Substitutions in a minibinder designed against a clostridial NUDIX hydrolase

The target was a NUDIX hydrolase from Clostridia, or possibly one domain of it, and the binder was a 76-residue miniprotein.

Target sequence: MQEKILVIPRTALGKKRFFQGFLRDENAAFLKHILNESFFTGRDQAEYDRRYKQLINYIVVRHRDRIFIYQRIKETKEKRLLNKYSFGLGGHINPAPLNDFRELINFNFKRELREEIFFKGHYSYRYLGLLNDENTDVGRYHIGIVFFVSCSSQLITVREKNKLSGGLIPAERLDFYRPLLETWSALLLPEITCLLKQ

Starting binder sequence: MELRKTKTFELDGGRILEIVLFKEDDGLLVRVELDPDDSFANVMWVFFPKDEFDEDGEVEAEFELDGYEFDQTFKL

This is the structural model for those sequences.
């Protein structure tokens, strides 16, 4: 049984002007458009087909003025990510018995969050915008749907401590991590810095 | 996830606040939306695990969405 994932054709981003980096998407009109073009396909097919982009939930977690950042300390899937830092938890969107795209994305968001971290208390989240990186081969196969999560408690830990090292850092320290960030986190850094100051 | 309740409020300026409650096995999921439609614009989700509720089965929460601030009490 092959894993099914949500994808879009690259042409859903437009034919002449692809955005690069983070798109704020204030009224969610762009997300609505690309979701209308989306469909499920086999993961193995999508990984090798430049005609499509895989939609990825990209989940940024904060507590007050601090952001959750993690480092891959053991190779598991992506050798090039070893020792890189990220403040985004990424996951594919798989099918569920739901007809509403908001419910489908929310279901996959919650699953990804629960698989990657443990935290106490309540949390809130909202959509911020989209991430695209046309400057790398890996980036050309993916598009990120960015969610910003606010946790009520500072008790936030990685679930697989033998593979990841993570914790909260204050906003003023994020610039020290800039050269060490994986690509999507680096592209998103200015927006996150701005949001943490509010 | 099971739809439990929908509340709707009219705000200053004619905007509509919608609060939808979903029952889950381990808590309460709340969707807060201004001028609801089928998009992700002006929507925020809040999840309250069961241990956040007091002895009366209630939790108080403060929300801010697009410059509007409001308080709500939810019952498990």
């Amino acid at each position: 049984m092959q894993e099914k994932i949500l994808v879009i054709p690259r042409t859903a981003l437009g034919k002449k002007r692809f955005f690069q980096g983070f798109l704020r998407d204030e009224n969610a009109a762009f997300l609505k458009h690309i979701l209308n073009e989306s469909f499920f396909t086999g993961r193995d097919q999508a990984e090798y087909d430049r005609r499509y982009k895989q939609l990825i939930n990209y989940i940024v977690v904060r507590h007050r003025d601090r952001i959750f950042i993690y480092q891959r300390i053991k190779e598991t899937k992506e050798k090039r990510l070893l020792n890189k830092y990220s403040f985004g938890l990424g996951g594919h969107i798989n099918p569920a018995p739901l007809n509403d795209f908001r419910e489908l994305i929310n279901f996959n968001f919650k699953r990804e969050l629960r698989e990657e971290i443990f935290f106490k208390g309540h949390y809130s989240y909202r959509y911020l915008g989209l991430l695209n990186d046309e400057n790398t081969d890996v980036g050309r196969y993916h598009i990120g749907i960015v969610f910003f999560v606010s946790c009520s408690s500072q008790l936030i830990t990685v679930r697989e401590k033998n593979k990841l090292s993570g914790g909260l850092i204050p906003a003023e320290r994020l610039d020290f991590y800039r050269p060490l960030l994986e690509t999507w986190s680096a592209l998103l850094l200015p927006e996150i810095t701005c949001l943490l100051k509010q | 996830m099971e739809l439990r309740k929908t509340k709707t409020f009219e705000l200053d300026g004619g905007r509509i606040l919608e609060i939808v409650l979903f029952k889950e096995d381990d808590g309460l999921l709340v969707r807060v939306e201004l001028d609801p439609d089928d998009s992700f614009a002006n929507v925020m989700w809040v999840f309250f695990p069961k241990d956040e509720f007091d002895e009366d089965g209630e939790v108080e929460a403060e929300f801010e969405l697009d410059g509007y601030e409001f308080d709500q009490t939810f019952k498990l």

The site comprised a target strand spanning Y123 to Y127, the loop residues G121 and H122 before it, and neighbouring helices bearing L31, K32, R102, I105 and K110. In the starting design, the binder's fourth strand paired with the target strand, making backbone hydrogen bonds from W45 to Y125 and from F47 to Y123. Binder F40 reached from a loop into a largely hydrophobic patch, and acidic binder residues faced the target's lysines and arginines.

All structures were modelled, and the effect of each sequence change was inferred from a computed assessment of the interface, with nothing measured. Each mutant was made from, and compared with, the best design up to that point, called the working design.

Mutant 1. F47→A removed an aromatic ring from the binder's fourth strand, where F47 packed against target Y123 and hydrogen-bonded to its backbone. The mutant scored level with the working design and was not retained. Alanine preserved the hydrogen bond and still touched Y123, suggesting that the main chain mattered more here than the ring.

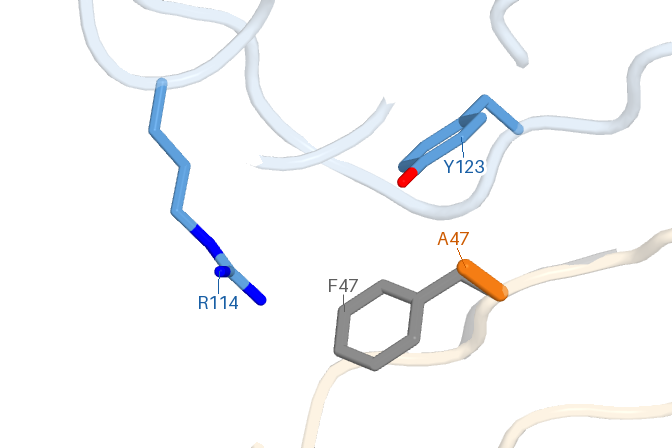
F47→A beside target R114 and Y123, with the old side chain in gray, the new one in orange and target residues in blue. Throughout, dashed lines are the polar contacts of just the one model drawn; the discussion ignores those that don't recur across predictions.

Mutant 2. V43→F and M44→Q changed adjacent residues in the same strand. V43 had only grazed target Y125 and R126, while M44 lay against S124. This was a far poorer predicted binder, and it was discarded. The complex could not be modelled with confidence, leaving no reliable contacts to examine. A rigid ring at position 43 may have crowded the paired strands, but its effect could not be separated from that of the glutamine.

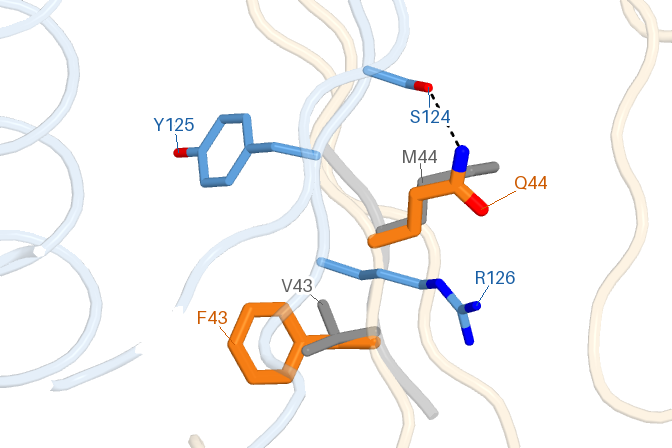
V43→F and M44→Q near target S124, Y125 and R126.

Mutant 3. F40→K put a positive charge on the binder loop residue that packed against target L31, R102, I105, Y127 and F147. Predicted binding was essentially unchanged, and the working design stayed. The lysine made no lasting contact. Binder E33 and S39 lost their bonds to R102 and W45 left N106, but W45 now packed on R102 and L29 on Y125. These new contacts may have compensated; in any case, the ring appeared dispensable despite its extensive packing.

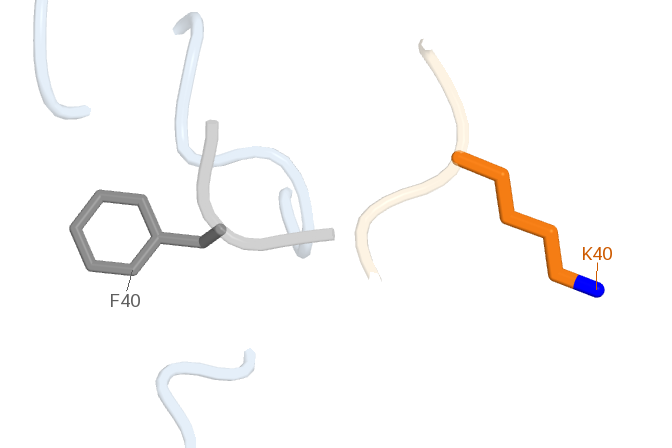
F40→K, with the old binder superimposed on the new pose and no target residue near enough to be drawn.

Mutant 4. D37→W was combined with E64→Q. Binder D37, in a loop, made a backbone hydrogen bond to target R102, whereas E64, in the fifth strand, had no steady partner. The pair scored far below the working design and was dropped. Neither new residue held a target contact, and binder F40 exchanged I105 for A28. Tryptophan may have distorted the loop, or the removal of negative charge may have been unfavourable beside a basic surface.

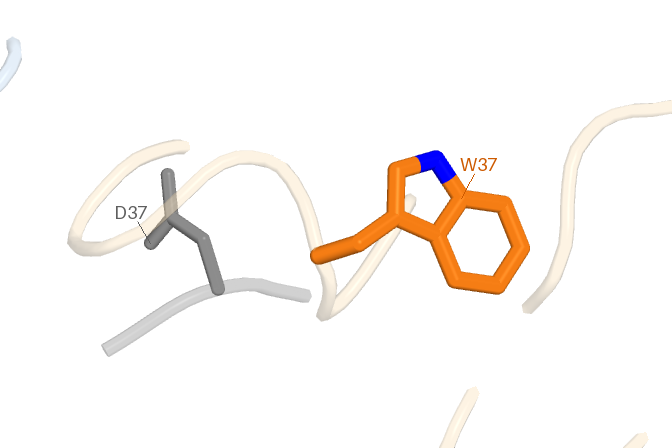
D37→W, with no target residue near enough to be drawn.

Mutant 5. D26→N and S39→Q altered binder loop residues that formed, respectively, a salt bridge with target R114 and a backbone hydrogen bond to R102. The result was a much poorer predicted binder, which was not kept. No dependable pose emerged. Asparagine cannot form a salt bridge, and glutamine may fit a turn less readily than serine, but neither explanation was tested alone.

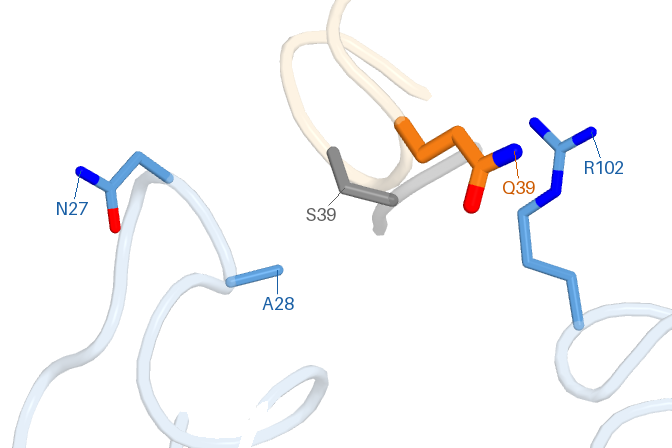
S39→Q near target N27, A28 and R102.

Mutant 6. A41→L enlarged a binder loop residue resting on target N27, and V46→H replaced a strand residue lying against S124. The mutant fell far below the working design and was set aside. Both contacts persisted and binder F40 additionally touched A28, so the contacts did not account for the decline. One possibility is that the pairing strand benefited from valine, which is hydrophobic and strongly favours extended structure.

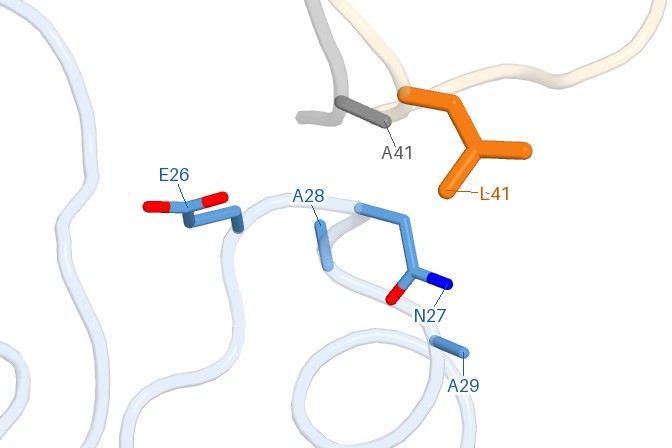
A41→L beside target E26, N27, A28 and A29.

Mutant 7. F40→L placed a smaller hydrophobic residue in the target patch around L31, I105 and Y127, while L65→Y changed a fifth-strand position with no steady target contact. The two designs scored about equally, so the working design was unchanged. Leucine reached only L31 and R102, the tyrosine found no partner, and binder S39 lost its backbone bond to R102. As with lysine, reduced packing at position 40 carried no evident cost.

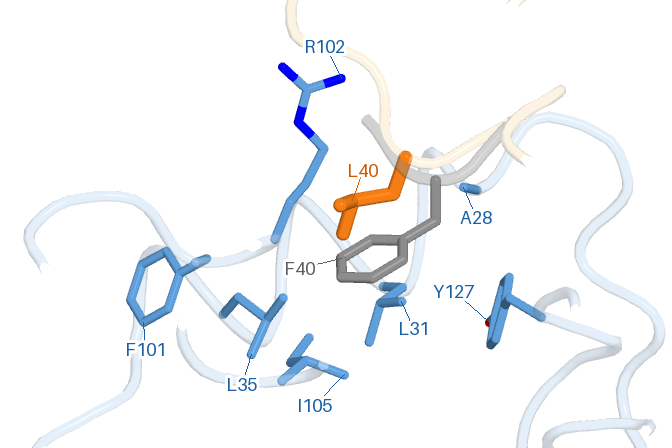
F40→L among target residues including L31, R102, I105 and Y127.

Mutant 8. E33→V removed the third-strand carboxylate that paired with target R102, and F47→M replaced the ring lying on Y123. This combination was a markedly poorer predicted binder and was abandoned. Valine made no steady contact, and S39 again lost its bond to R102. Methionine kept both the packing and the backbone bond with Y123 and also reached K110. Since position 47 had tolerated alanine, E33→V was the likelier cause, although mutant 3 had lost the same salt bridge without penalty while keeping the charge.

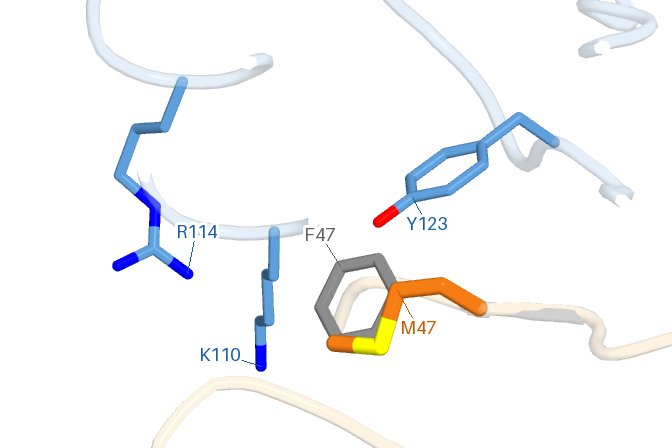
F47→M beside target K110, R114 and Y123.

Mutant 9. F48→W enlarged the fourth-strand aromatic residue that packed against target H122. The mutant scored above the starting sequence and became the working design. Tryptophan remained on H122, and elsewhere binder R31 began to pack against R102. The broader indole ring probably covered the histidine more fully. Because the substitution was made alone, the predicted gain could be assigned to it.

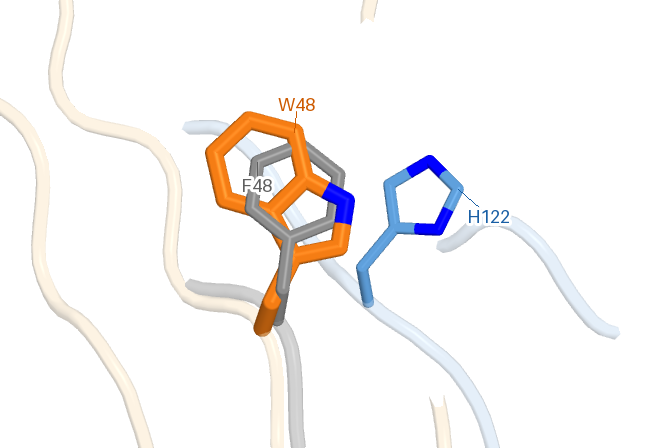
F48→W beside target H122.

Mutant 10. F47→P was introduced where, in the new working design, phenylalanine packed on target K110 and Y123 and hydrogen-bonded to the Y123 backbone. It gave a far poorer predicted binder and was rejected. The pose became uncertain. Proline lacks an amide hydrogen and fits poorly within a sheet, so it probably disrupted the strand pairing that alanine and methionine had both preserved.

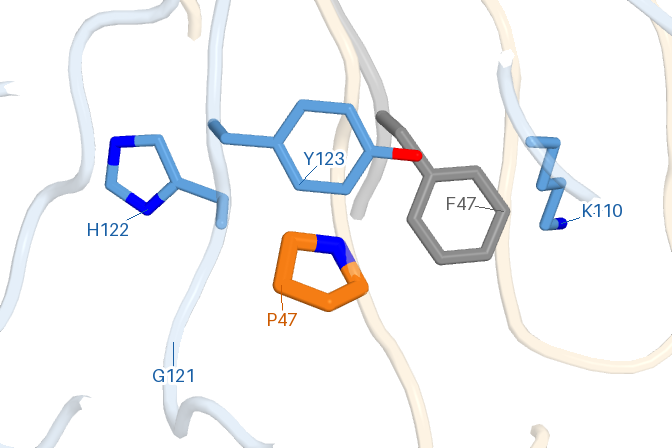
F47→P superimposed on the earlier design's pose, with target K110, G121, H122 and Y123.

Mutant 11. F22→Y added a hydroxyl to a second-strand residue that scarcely reached target E103. E52→D shortened a binder loop residue that packed on G121 and hydrogen-bonded to H122. The mutant scored below the working design, which was kept. Tyrosine packed against and hydrogen-bonded to E103, and aspartate retained the earlier contacts while adding a bond to the H122 backbone, but binder R31 no longer packed on R102. The added hydrogen bonds may not have repaid the cost of drawing polar groups out of water.

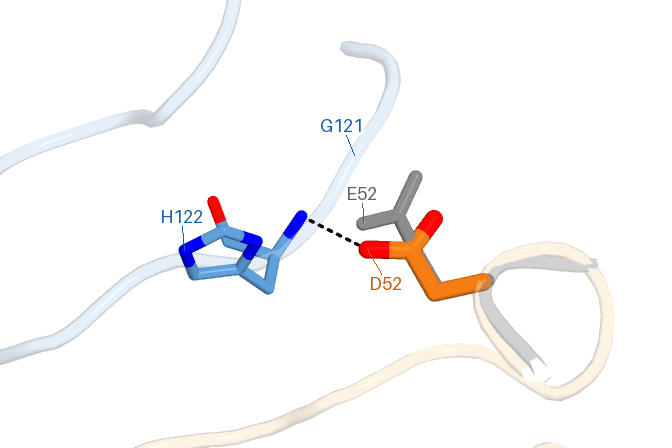
E52→D beside target G121 and H122.

Mutant 12. E24→R reversed the charge of a second-strand residue salt-bridged to target K110. It was paired with R31→K in the third strand, where the binder's arginine packed against target R102 despite their like charges. The mutant scored far below the working design and went no further. Its placement on the target was unreliable. Repulsion between the new arginine and K110 was a plausible cause, though losing the R31 packing could also have contributed.

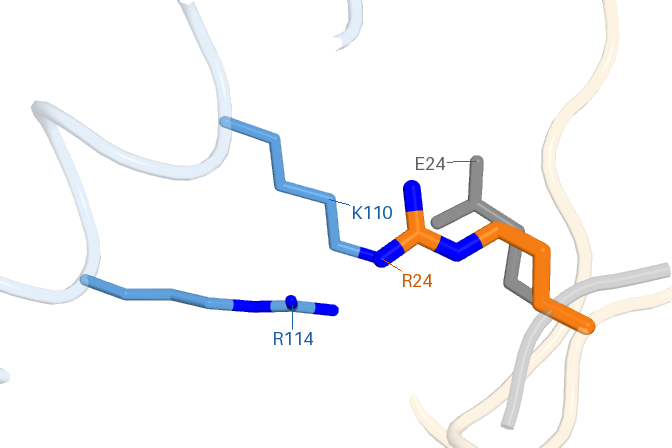
E24→R superimposed on the earlier design's pose, with target K110 and R114.

Mutant 13. F40→L was now made alone, replacing the ring that contacted target L31, R102, I105, Y127 and F147. It was neither a better nor a poorer predicted binder to any clear degree, and F40 remained. Leucine touched L31, R102 and Y127 but fell short of I105 and F147. This supported the inference that filling the patch contributed little to the prediction.

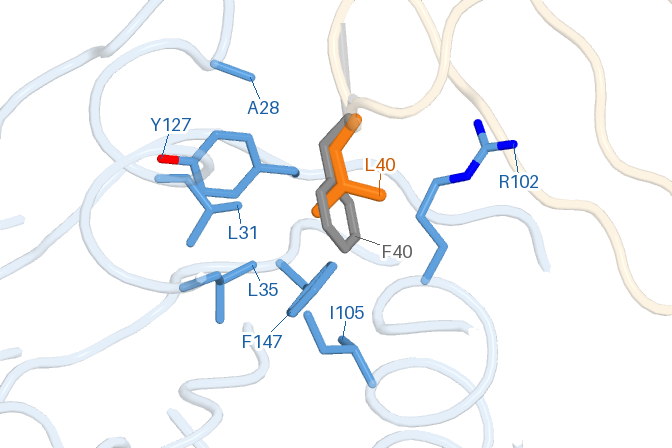
F40→L among target residues including L31, R102, I105, Y127 and F147.

Mutant 14. D38→N neutralised a binder loop residue salt-bridged to target K32, and M44→E placed a charge on the strand residue lying against S124. Together they made a better predicted binder, and both were carried forward. Glutamate kept the packing on S124 and added a hydrogen bond to it. Asparagine only brushed D100 and R102, and binder D37 lost its backbone bond to R102. An acid plausibly suited position 44, facing a serine with R126 nearby, although neither substitution was isolated.

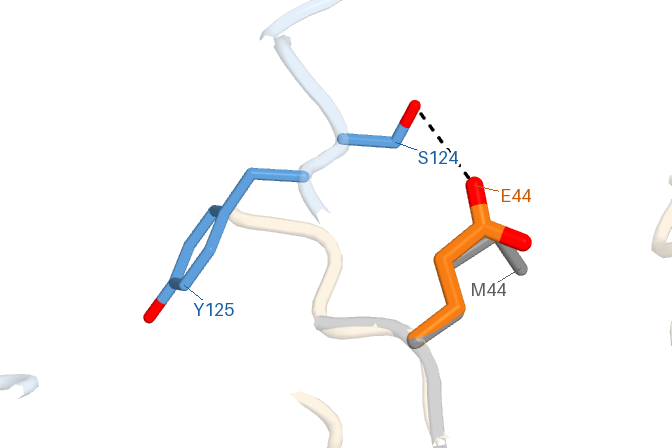
M44→E beside target S124 and Y125.

Mutant 15. L29→M in the third strand and V43→L in the fourth lengthened hydrophobic side chains at the fringe of contact, L29 near target Y125 and V43 near R102 and R126. This mutant scored above the working design and replaced it. Methionine packed on K110 and leucine on R102. Binder F22 and R31 engaged E103, through packing and a salt bridge respectively, and D37 made a backbone bond to K32, while S39 lost its bond to R102 and F40 left F147. Lysine and arginine have long aliphatic stems, which the longer, flexible side chains may have covered better. The credit belonged to the pair.

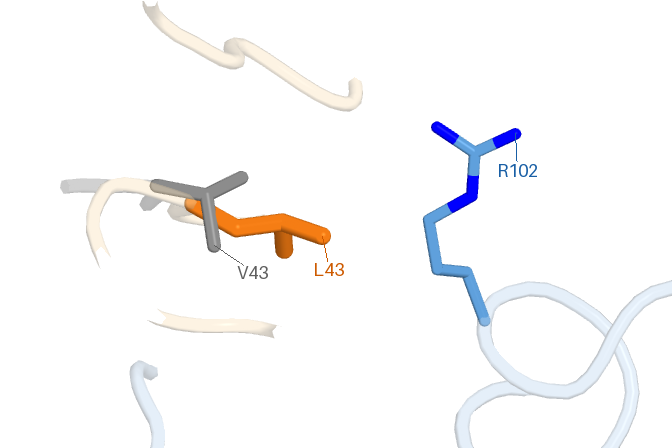
V43→L beside target R102.

Mutant 16. E24→Y replaced the binder glutamate that packed on and salt-bridged to target K110, and V46→T added a hydroxyl to the residue against S124. The outcome was a poorer predicted binder, and neither substitution was adopted. Tyrosine made only glancing contact with K110, whereas threonine stayed on S124. Target R126 also lost a salt bridge with binder E44 and a backbone bond with E64, both present in the working design. The weakened charge pairing offered a likely explanation, though a polar residue at position 46 may have added to it.

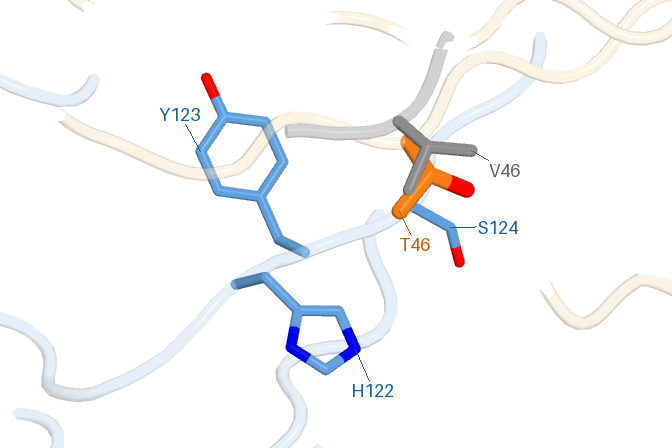
V46→T beside target H122, Y123 and S124.

Mutant 17. M29→H and E33→W put rings into the binder's third strand, in place of the methionine on target K110 and the glutamate salt-bridged to R102. The mutant scored far below the working design and was not taken up. Histidine still packed on K110, and tryptophan lay against R102 without balancing its charge. Binder R31 lost its contacts with R102 and E103, F22 left E103, and F40 gained A28. The acid at position 33 may have helped hold the two arginines, R31 and R102, close together, although the histidine's share was unknown.

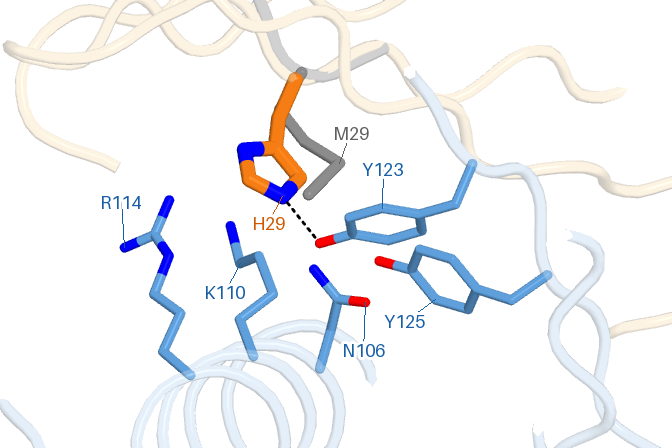
M29→H among target N106, K110, R114, Y123 and Y125.

The best design overall was mutant 15, a far better predicted binder than the start, with a confidently modelled interface. It carried L29→M, D38→N, V43→L, M44→E and F48→W.

Final binder sequence: MELRKTKTFELDGGRILEIVLFKEDDGLMVRVELDPDNSFANLEWVFWPKDEFDEDGEVEAEFELDGYEFDQTFKL

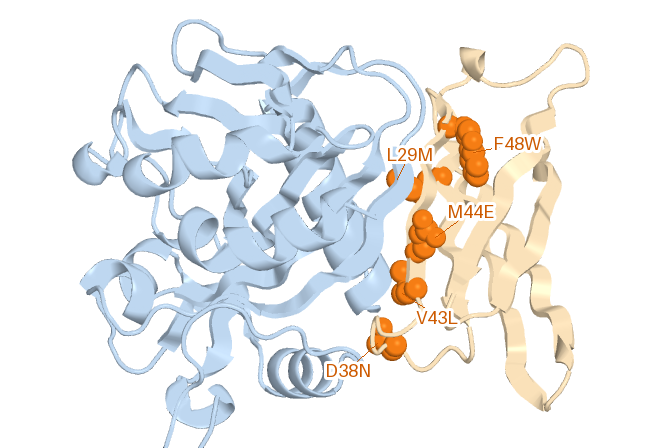
The whole final complex, with the target in pale blue, the binder in pale orange and side chains differing from the start as orange spheres.

Overall, the predictions favoured a binder that paired with the target strand through the backbones of W45 and F47. The side chain at position 47 could be small, but proline was strongly disfavoured. Along that strand, they favoured tryptophan at 48 against H122 and, on evidence from paired substitutions, glutamate at 44 facing S124 and R126 and valine rather than a polar residue at 46.

On the target helices, the predictions favoured flexible hydrophobic side chains at binder positions 29 and 43 against K110 and R102, with acids at 24 and 33 to meet the same residues' charges. Every mutant that replaced either acid scored lower, though each carried a second substitution. The acid at 38 was expendable alongside M44→E, and position 40 accepted leucine or lysine. Mutants with new aromatic rings at 24, 29, 33, 37 or 43 all fared worse, and additional hydrogen bonds did not by themselves ensure a better predicted binder.